The starting design was a 63-residue helical minibinder, modelled with its second and third helices lying against helices of the serine/threonine-protein kinase RsbW from Eubacteriales. All structures and binding changes here were computed, with nothing measured at the bench.

Target sequence: MLLFKKEIVGANPQMVRGLVREIMECIESWHHLEEEEDYEFRLIINELIVNGIVHGNKCFDDKVLTVIVHALDDNTISICIRDQGGGFNYREIERGIFPCDSFLLLERGRGLKIVQSICDDIKFSKNGSWISVKKSIKS

Starting binder: MYKLIGKQVLEEFAKTGKKLTGLEVFRFAMEYLRKNAKKYGVDFDSDNVRYAVIREVFRIREQ

The predicted pose of the binder on its target:
Amino acid sequence: MLLFKKEIVGANPQMVRGLVREIMECIESWHHLEEEEDYEFRLIINELIVNGIVHGNKCFDDKVLTVIVHALDDNTISICIRDQGGGFNYREIERGIFPCDSFLLLERGRGLKIVQSICDDIKFSKNGSWISVKKSIKS
Amino acid sequence: MYKLIGKQVLEEFAKTGKKLTGLEVFRFAMEYLRKNAKKYGVDFDSDNVRYAVIREVFRIREQ
């Protein structure tokens, strides 16, 4: 079930807080979150969005950031971030979800390492422009 | 300031004898910060404060 989808042209760091709030409101409308789970999801979403803006799109005005949140079942959320970094395979990214194998995070960014430590699963596209995180709610 | 808080979080976590999984460390850090924010003069309800503490906790943990 789709909980949230937004495409943002020229996303910048000043938009992050508002975007996280929008996403959290959609998740909480669908399922109750305990306070500790709320903080976990907020950090995950924040780090994914910042990564797409700063490392992927590099804050360029014409790049698109895509955020997609699905309920995979009654208790599991998938959070997907897509950017237009790297400059190749653009057509595959624009055409939809980019299948990828599960990989260890090889980036030196500490934010994604924290996400990996607290989520259930994290997957990357081969060029790293698409990140998918799964996390279960235990409430 | 956040470096100090991060060190204290990990010192107190070590006393619990719990496994050092990322999720257990994260949850402990949040509870520690909630209980002690006034002592350090920081606002627990600020996302930036929580993120700064978490980043320091995980940075030190990797060392």
């Amino acid at each position: 079930m789709l909980l949230f989808k937004k495409e943002i042209v020229g996303a910048n760091p000043q938009m992050v807080r508002g975007l996280v709030r929008e996403i959290m409101e959609c998740i909480e409308s669908w399922h109750h979150l305990e306070e500790e789970e709320d903080y976990e999801f907020r950090l995950i979403i924040n780090e994914l969005i910042v990564n797409g803006i700063v490392h992927g799109n590099k804050c360029f005005d014409d790049k698109v950031l895509t955020v997609i949140v699905h309920a995979l079942d009654d208790n599991t959320i998938s959070i997907c971030i897509r950017d237009q970094g790297g400059g190749f395979n653009y057509r595959e990214i624009e055409r939809g979800i980019f299948p990828c194998d599960s990989f260890l995070l090889l980036e030196r960014g500490r934010g994604l390492k924290i996400v990996q430590s607290i989520c259930d699963d994290i997957k990357f596209s081969k060029n790293g422009s698409w990140i998918s995180v799964k996390k279960s709610i235990k409430s | 300031m956040y470096k100090l808080i991060g060190k204290q979080v990990l010192e107190e976590f070590a006393k619990t004898g719990k496994k050092l999984t990322g999720l257990e460390v994260f949850r402990f850090a949040m509870e520690y910060l909630r209980k002690n924010a006034k002592k350090y003069g920081v606002d627990f309800d600020s996302d930036n404060v929580r993120y700064a503490v978490i980043r320091e906790v995980f940075r030190i943990r990797e060392q």

Residues belong to the binder unless marked as the target's. Leu23, Phe26, Met30, Phe44, Tyr51, Ile54 and Phe58 covered a hydrophobic patch formed by target Tyr39, Leu43, Ile114 and Ile118. Around it, Arg27, Arg34 and Arg55 paired with target glutamates, and Glu62 with target Arg110.

Trial 1, R34K+Y51F, was predicted to bind better. On helix 2, Lys34 kept the salt bridge to target Glu35. On helix 3, Phe51 gave up tyrosine's hydrogen bond to the backbone of target Arg42 but packed against target Arg42, Leu43 and Asn46, suggesting that the hydroxyl was dispensable. Neither swap could be credited alone, and both entered the baseline.

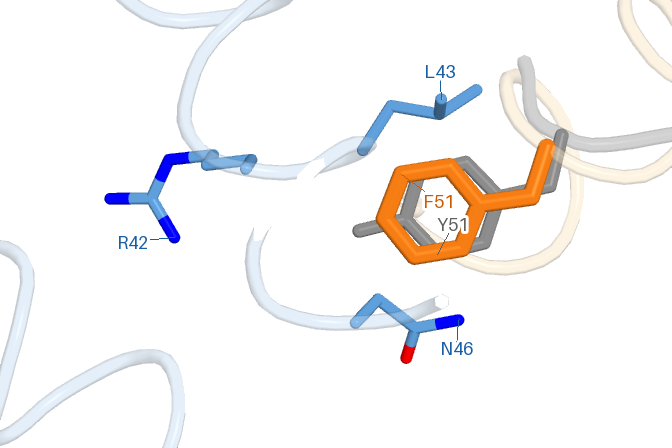
Y51F beside target Arg42, Leu43 and Asn46, with the old side chain gray, the new one orange and target residues blue. Throughout, dashed lines are the polar contacts of just the one model drawn; the discussion ignores those that don't recur across predictions.

In trial 2, N48Y+R55Y made predicted binding far weaker. Asn48 had only grazed target Arg17, while Arg55 had formed a salt bridge with target Glu47. That charge pair was removed, but the variant could not be placed reliably, leaving the cause unclear.

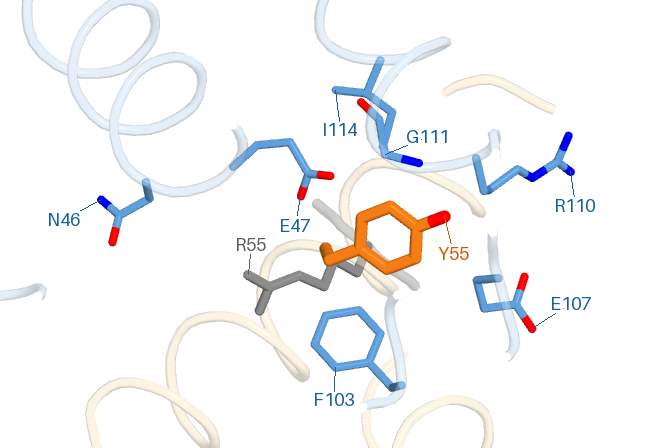
R55Y near target Asn46, Glu47, Arg110 and Ile114.

Trial 3, K34H+F44M, was expected to hurt badly. Lys34 had paired with target Glu35, and Phe44, in the loop, had rested on target Tyr39. The new pose was uncertain, though a mostly neutral histidine and a flexible methionine could plausibly have weakened both contacts.

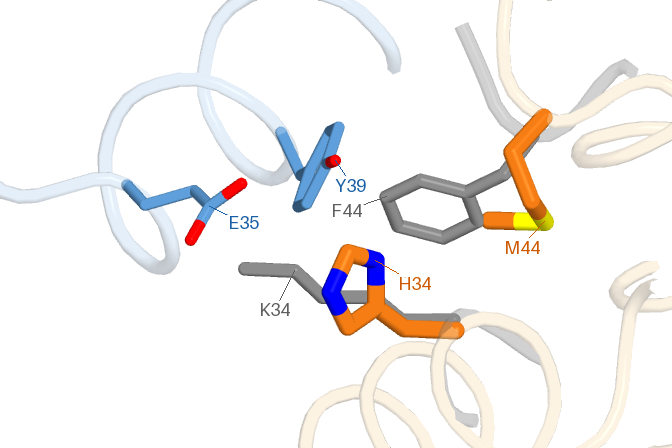
K34H+F44M with target Glu35 and Tyr39.

With G22T+F44W+N48Y in trial 4, the modelled interaction got much weaker. All three swaps added bulk: at Gly22 beside target Ser117 and Ile118, at Phe44 against target Tyr39, and at Asn48 near target Arg17. Crowding was possible, but no dependable pose emerged to show it.

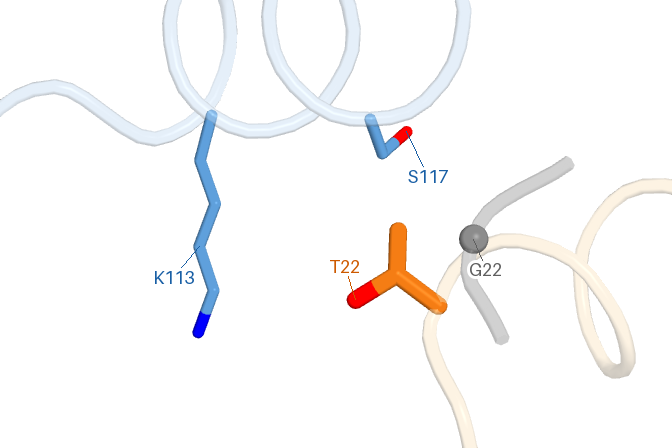
G22T near target Lys113 and Ser117.

Trial 5 introduced R27Y+R55M and was predicted to bind far worse. Arg27 had bridged to target Glu36 and Glu40, and Arg55 to target Glu47. The variant had no settled placement, perhaps because two positive charges facing an acidic surface disappeared together.

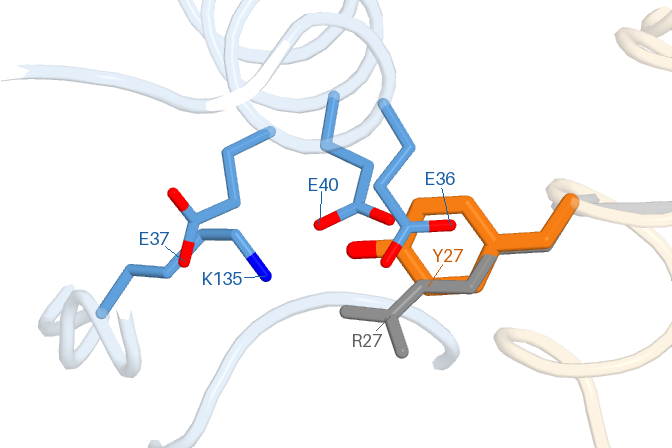
R27Y overlaid on the baseline pose, near target Glu36, Glu37, Glu40 and Lys135.

Trial 6, N48Y+R55K, left predicted binding about the same. Lys55 preserved the salt bridge to target Glu47, so lysine apparently could stand in for arginine. Tyr48 found no lasting partner, and Arg27 again lay near the like charge of target Lys135. The baseline stayed as it was.

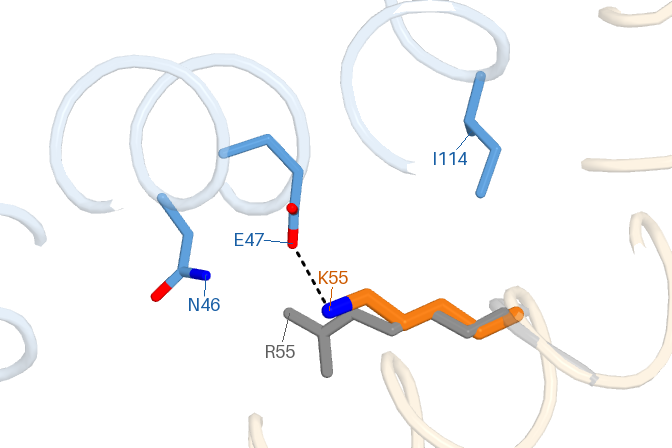
R55K beside target Asn46, Glu47 and Ile114.

The swaps in trial 7, R27K+R50L, were predicted to be very harmful. Arg27 had paired with target Glu36 and Glu40, while Arg50 had leaned on target Tyr39 near the positive target Arg42. Shorter side chains may have missed those partners, outweighing any relief of repulsion, but the pose was too uncertain to tell.

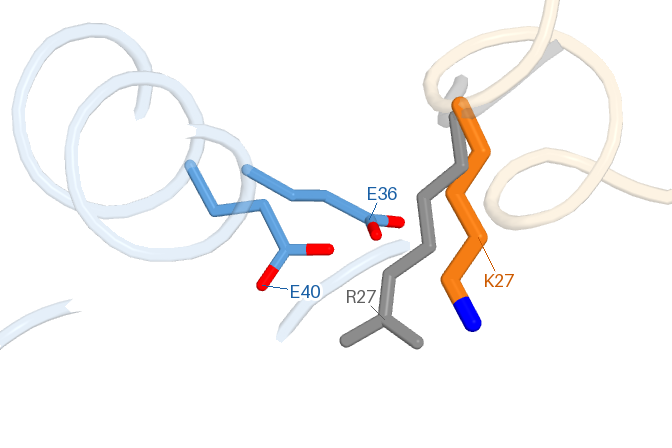
R27K with target Glu36 and Glu40.

For trial 8, R50Y+I54S, predicted binding was much weaker. Ile54 had sat against target Leu43 and Ile114, a greasy site that probably suited small, polar serine poorly. The new ring at position 50, beside target Tyr39, may also have contributed. No reliable arrangement was found.

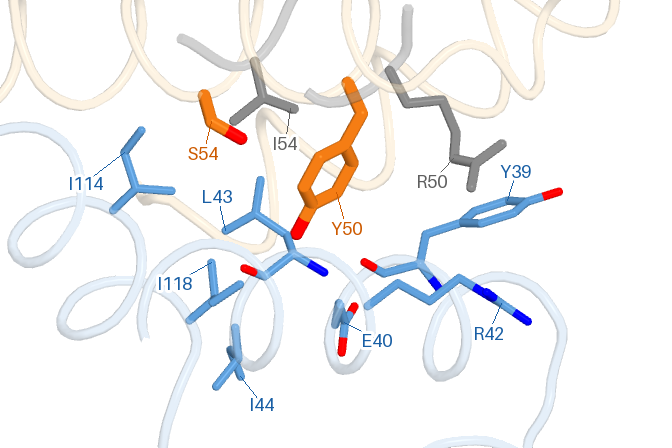
R50Y+I54S overlaid on the baseline pose, near target Tyr39, Arg42, Leu43 and Ile114.

Trial 9 combined F26R+F51Q+R55V and was expected to hurt severely. Phe26 had contacted target Tyr39, Glu40, Leu43 and Ile118, and Phe51 had also covered target Leu43. Polar groups replaced both rings, and valine could not pair with target Glu47. Any of these losses might explain why the binder lacked a clear placement.

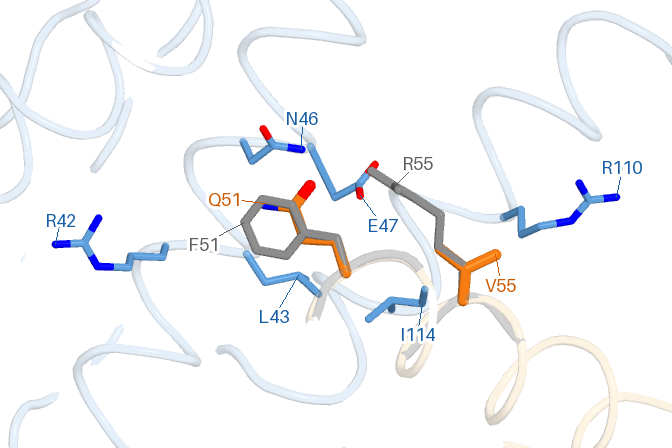
F51Q+R55V overlaid on the baseline pose, near target Arg42, Leu43, Asn46 and Glu47.

In trial 10, F26W+F51Y+F58V was predicted to bind far worse. Tyr51 merely restored the starting residue, so suspicion fell more on the larger ring at position 26 and the shortening of Phe58, which had covered target Ile114. The pose was unresolved, and the effects could not be separated.

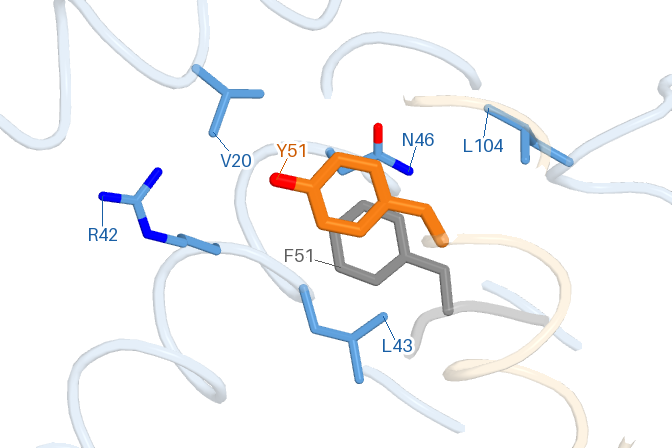
F51Y near target Arg42, Leu43 and Asn46.

Trial 11, F26T+F51G, made the modelled interaction much weaker. Of the old ring's partners, Thr26 retained only target Ile118, and Gly51 scarcely reached target Leu43 and Glu47. Leu23 also lost target Glu40. New contacts from Phe58 and Glu62 to target Arg110 apparently could not replace the aromatic packing.

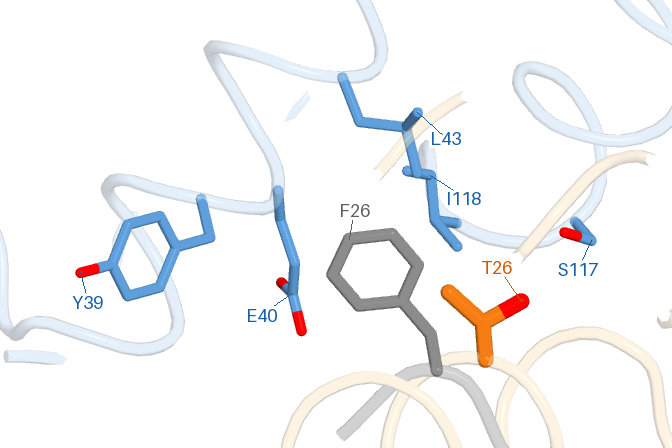
F26T with target Tyr39, Glu40, Leu43 and Ile118.

With E31R+R55Y+E62D in trial 12, predicted binding was stronger. Glu31 had lacked a steady partner, whereas Arg31 formed a salt bridge with target Glu36, a sensible match for that acidic edge. Tyr55 replaced the salt bridge to target Glu47 with a hydrogen bond and packed against target Glu47 and Ile114. Asp62, like Glu62 in the baseline, only brushed target Lys113. R55Y had also been in trial 2, so its effect seemed to depend on the accompanying swaps. All three joined the baseline.

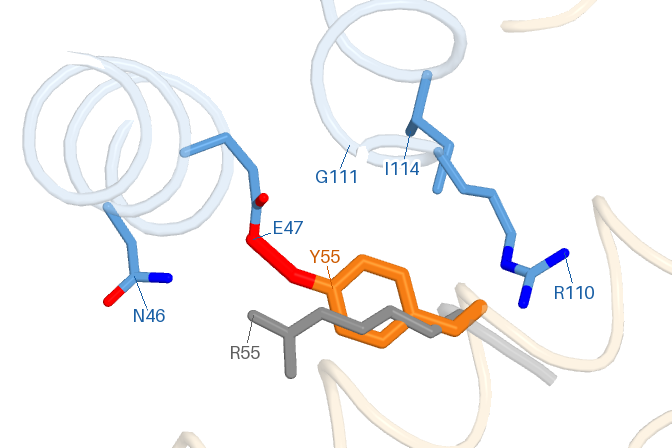
R55Y beside target Glu47, Arg110 and Ile114.

Trial 13, M30V+I54T, was predicted to be harmful. Val30 still touched target Tyr39, and Thr54 still touched target Leu43 and Ile114. The unchanged partners did not explain the decline, although a shorter side chain and an added hydroxyl may have covered the hydrophobic patch less well.

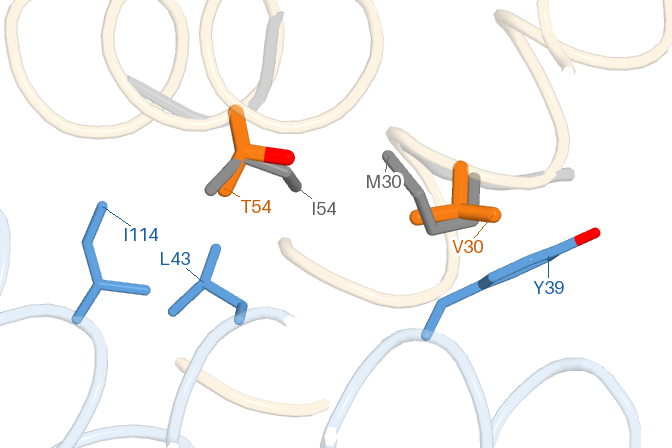
M30V+I54T with target Tyr39, Leu43 and Ile114.

In trial 14, F44L+Y55D left the modelled interaction far weaker. Leu44 lost the loop's hold on target Tyr39. Asp55 left target Glu47 and Ile114, perhaps repelled by the glutamate, and instead touched target Arg108 and made a salt bridge and backbone hydrogen bond with target Arg110. These contacts, and a new one from Phe51 to target Leu105, apparently did not compensate.

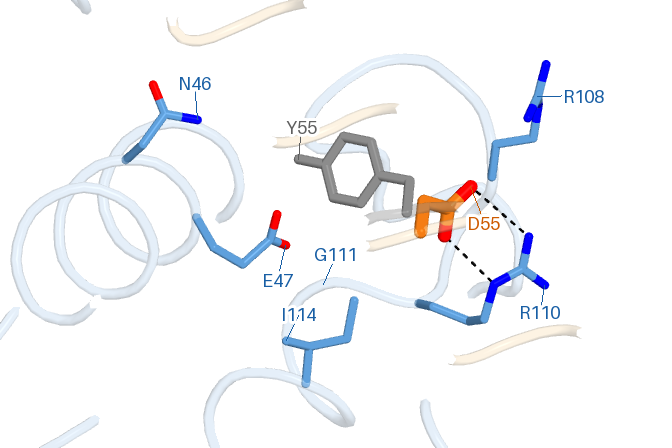
Y55D among target Glu47, Arg108, Arg110 and Ile114.

Trial 15, F13I+V25I, was expected to help. Neither position 13 on helix 1 nor position 25 on helix 2 held a steady target contact before or after. Elsewhere, Leu23 gained a backbone-to-backbone hydrogen bond with target Ser117, and Arg27 lost its packing against target Glu40 while keeping the salt bridge. The benefit may have been indirect, through the packing of the binder's own helices. Both swaps were carried forward.

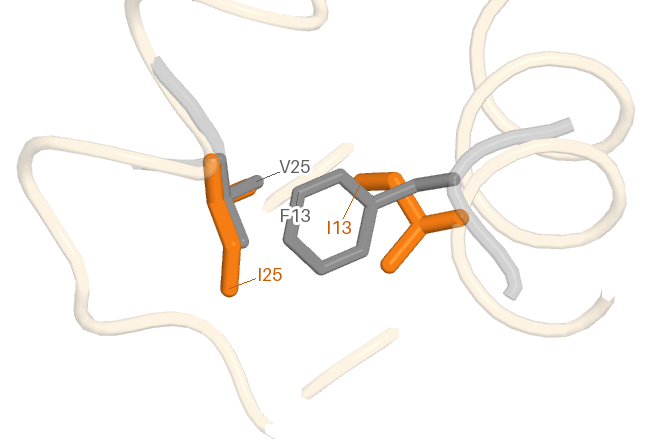
F13I+V25I in the binder, with no target residue close enough to draw.

Trial 16, F26D+F51L, was predicted to bind much worse. Aspartate put a negative charge where Phe26 had met hydrophobic side chains and target Glu40, a likely mismatch with both. Leucine also removed the ring beside target Arg42, Leu43 and Asn46. No trustworthy pose was available to check either idea.

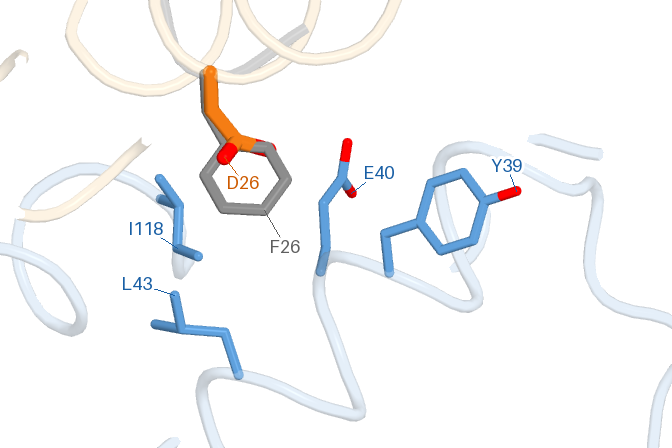
F26D overlaid on the baseline pose, near target Tyr39, Glu40, Leu43 and Ile118.

In trial 17, Q8K+G22A+R61K was predicted to be harmless, with no clear gain. Ala22 rested against target Ser117, which glycine had only skimmed, but Leu23 lost its backbone hydrogen bond to that residue, possibly an even trade. Position 8 still had no steady contact, and Lys61 lost arginine's faint touch on target Ser117. The swaps were not kept.

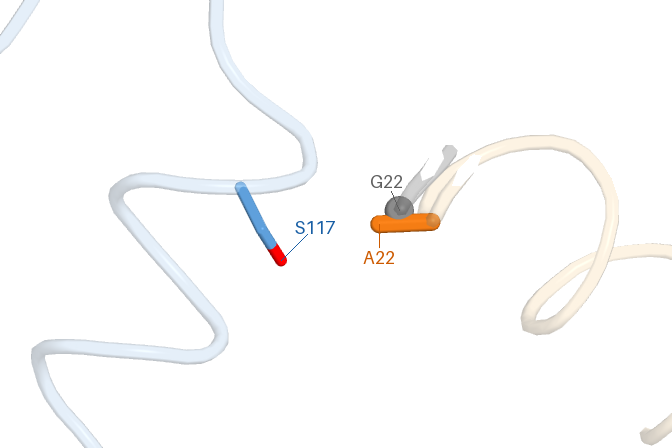
G22A beside target Ser117.

The best design was the baseline from trial 15, carrying F13I+V25I+E31R+R34K+Y51F+R55Y+E62D. It was predicted to bind far better than the start, with a confidently modelled interface.

Final binder: MYKLIGKQVLEEIAKTGKKLTGLEIFRFAMRYLKKNAKKYGVDFDSDNVRFAVIYEVFRIRDQ

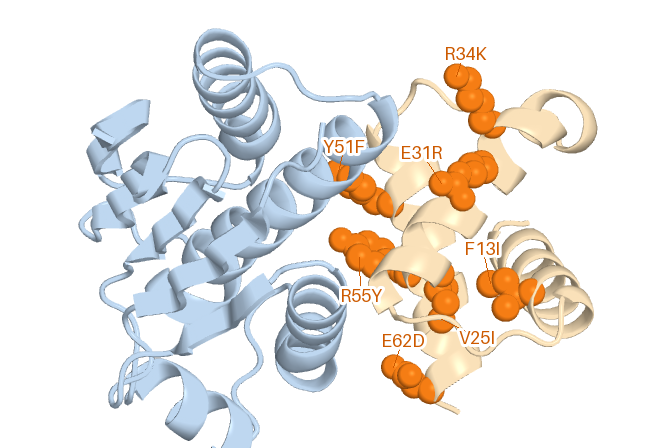
The final complex, with the target pale blue, the binder pale orange and side chains that differ from the start as orange spheres.

The predictions favored a binder that covered target Tyr39, Leu43, Ile114 and Ile118 with substantial hydrophobic side chains: phenylalanine at 26, 44, 51 and 58, supported by Leu23, Met30 and Ile54. Along helix 2, they favored positive residues at 27, 31 and 34, facing target Glu40, Glu36 and Glu35 respectively. Position 55 suited a partner for target Glu47, whether arginine, lysine or, alongside Arg31 and Asp62, tyrosine. In the final model, acidic Asp47 and Asp62 met target Arg42 and Lys113.

The predictions disfavored variants with smaller or polar residues over the hydrophobic patch, tryptophan at 26 or 44, an acid at 55, or several positive charges stripped from the rim. Since every trial combined swaps, these preferences were firmer as a pattern than as rules for single positions.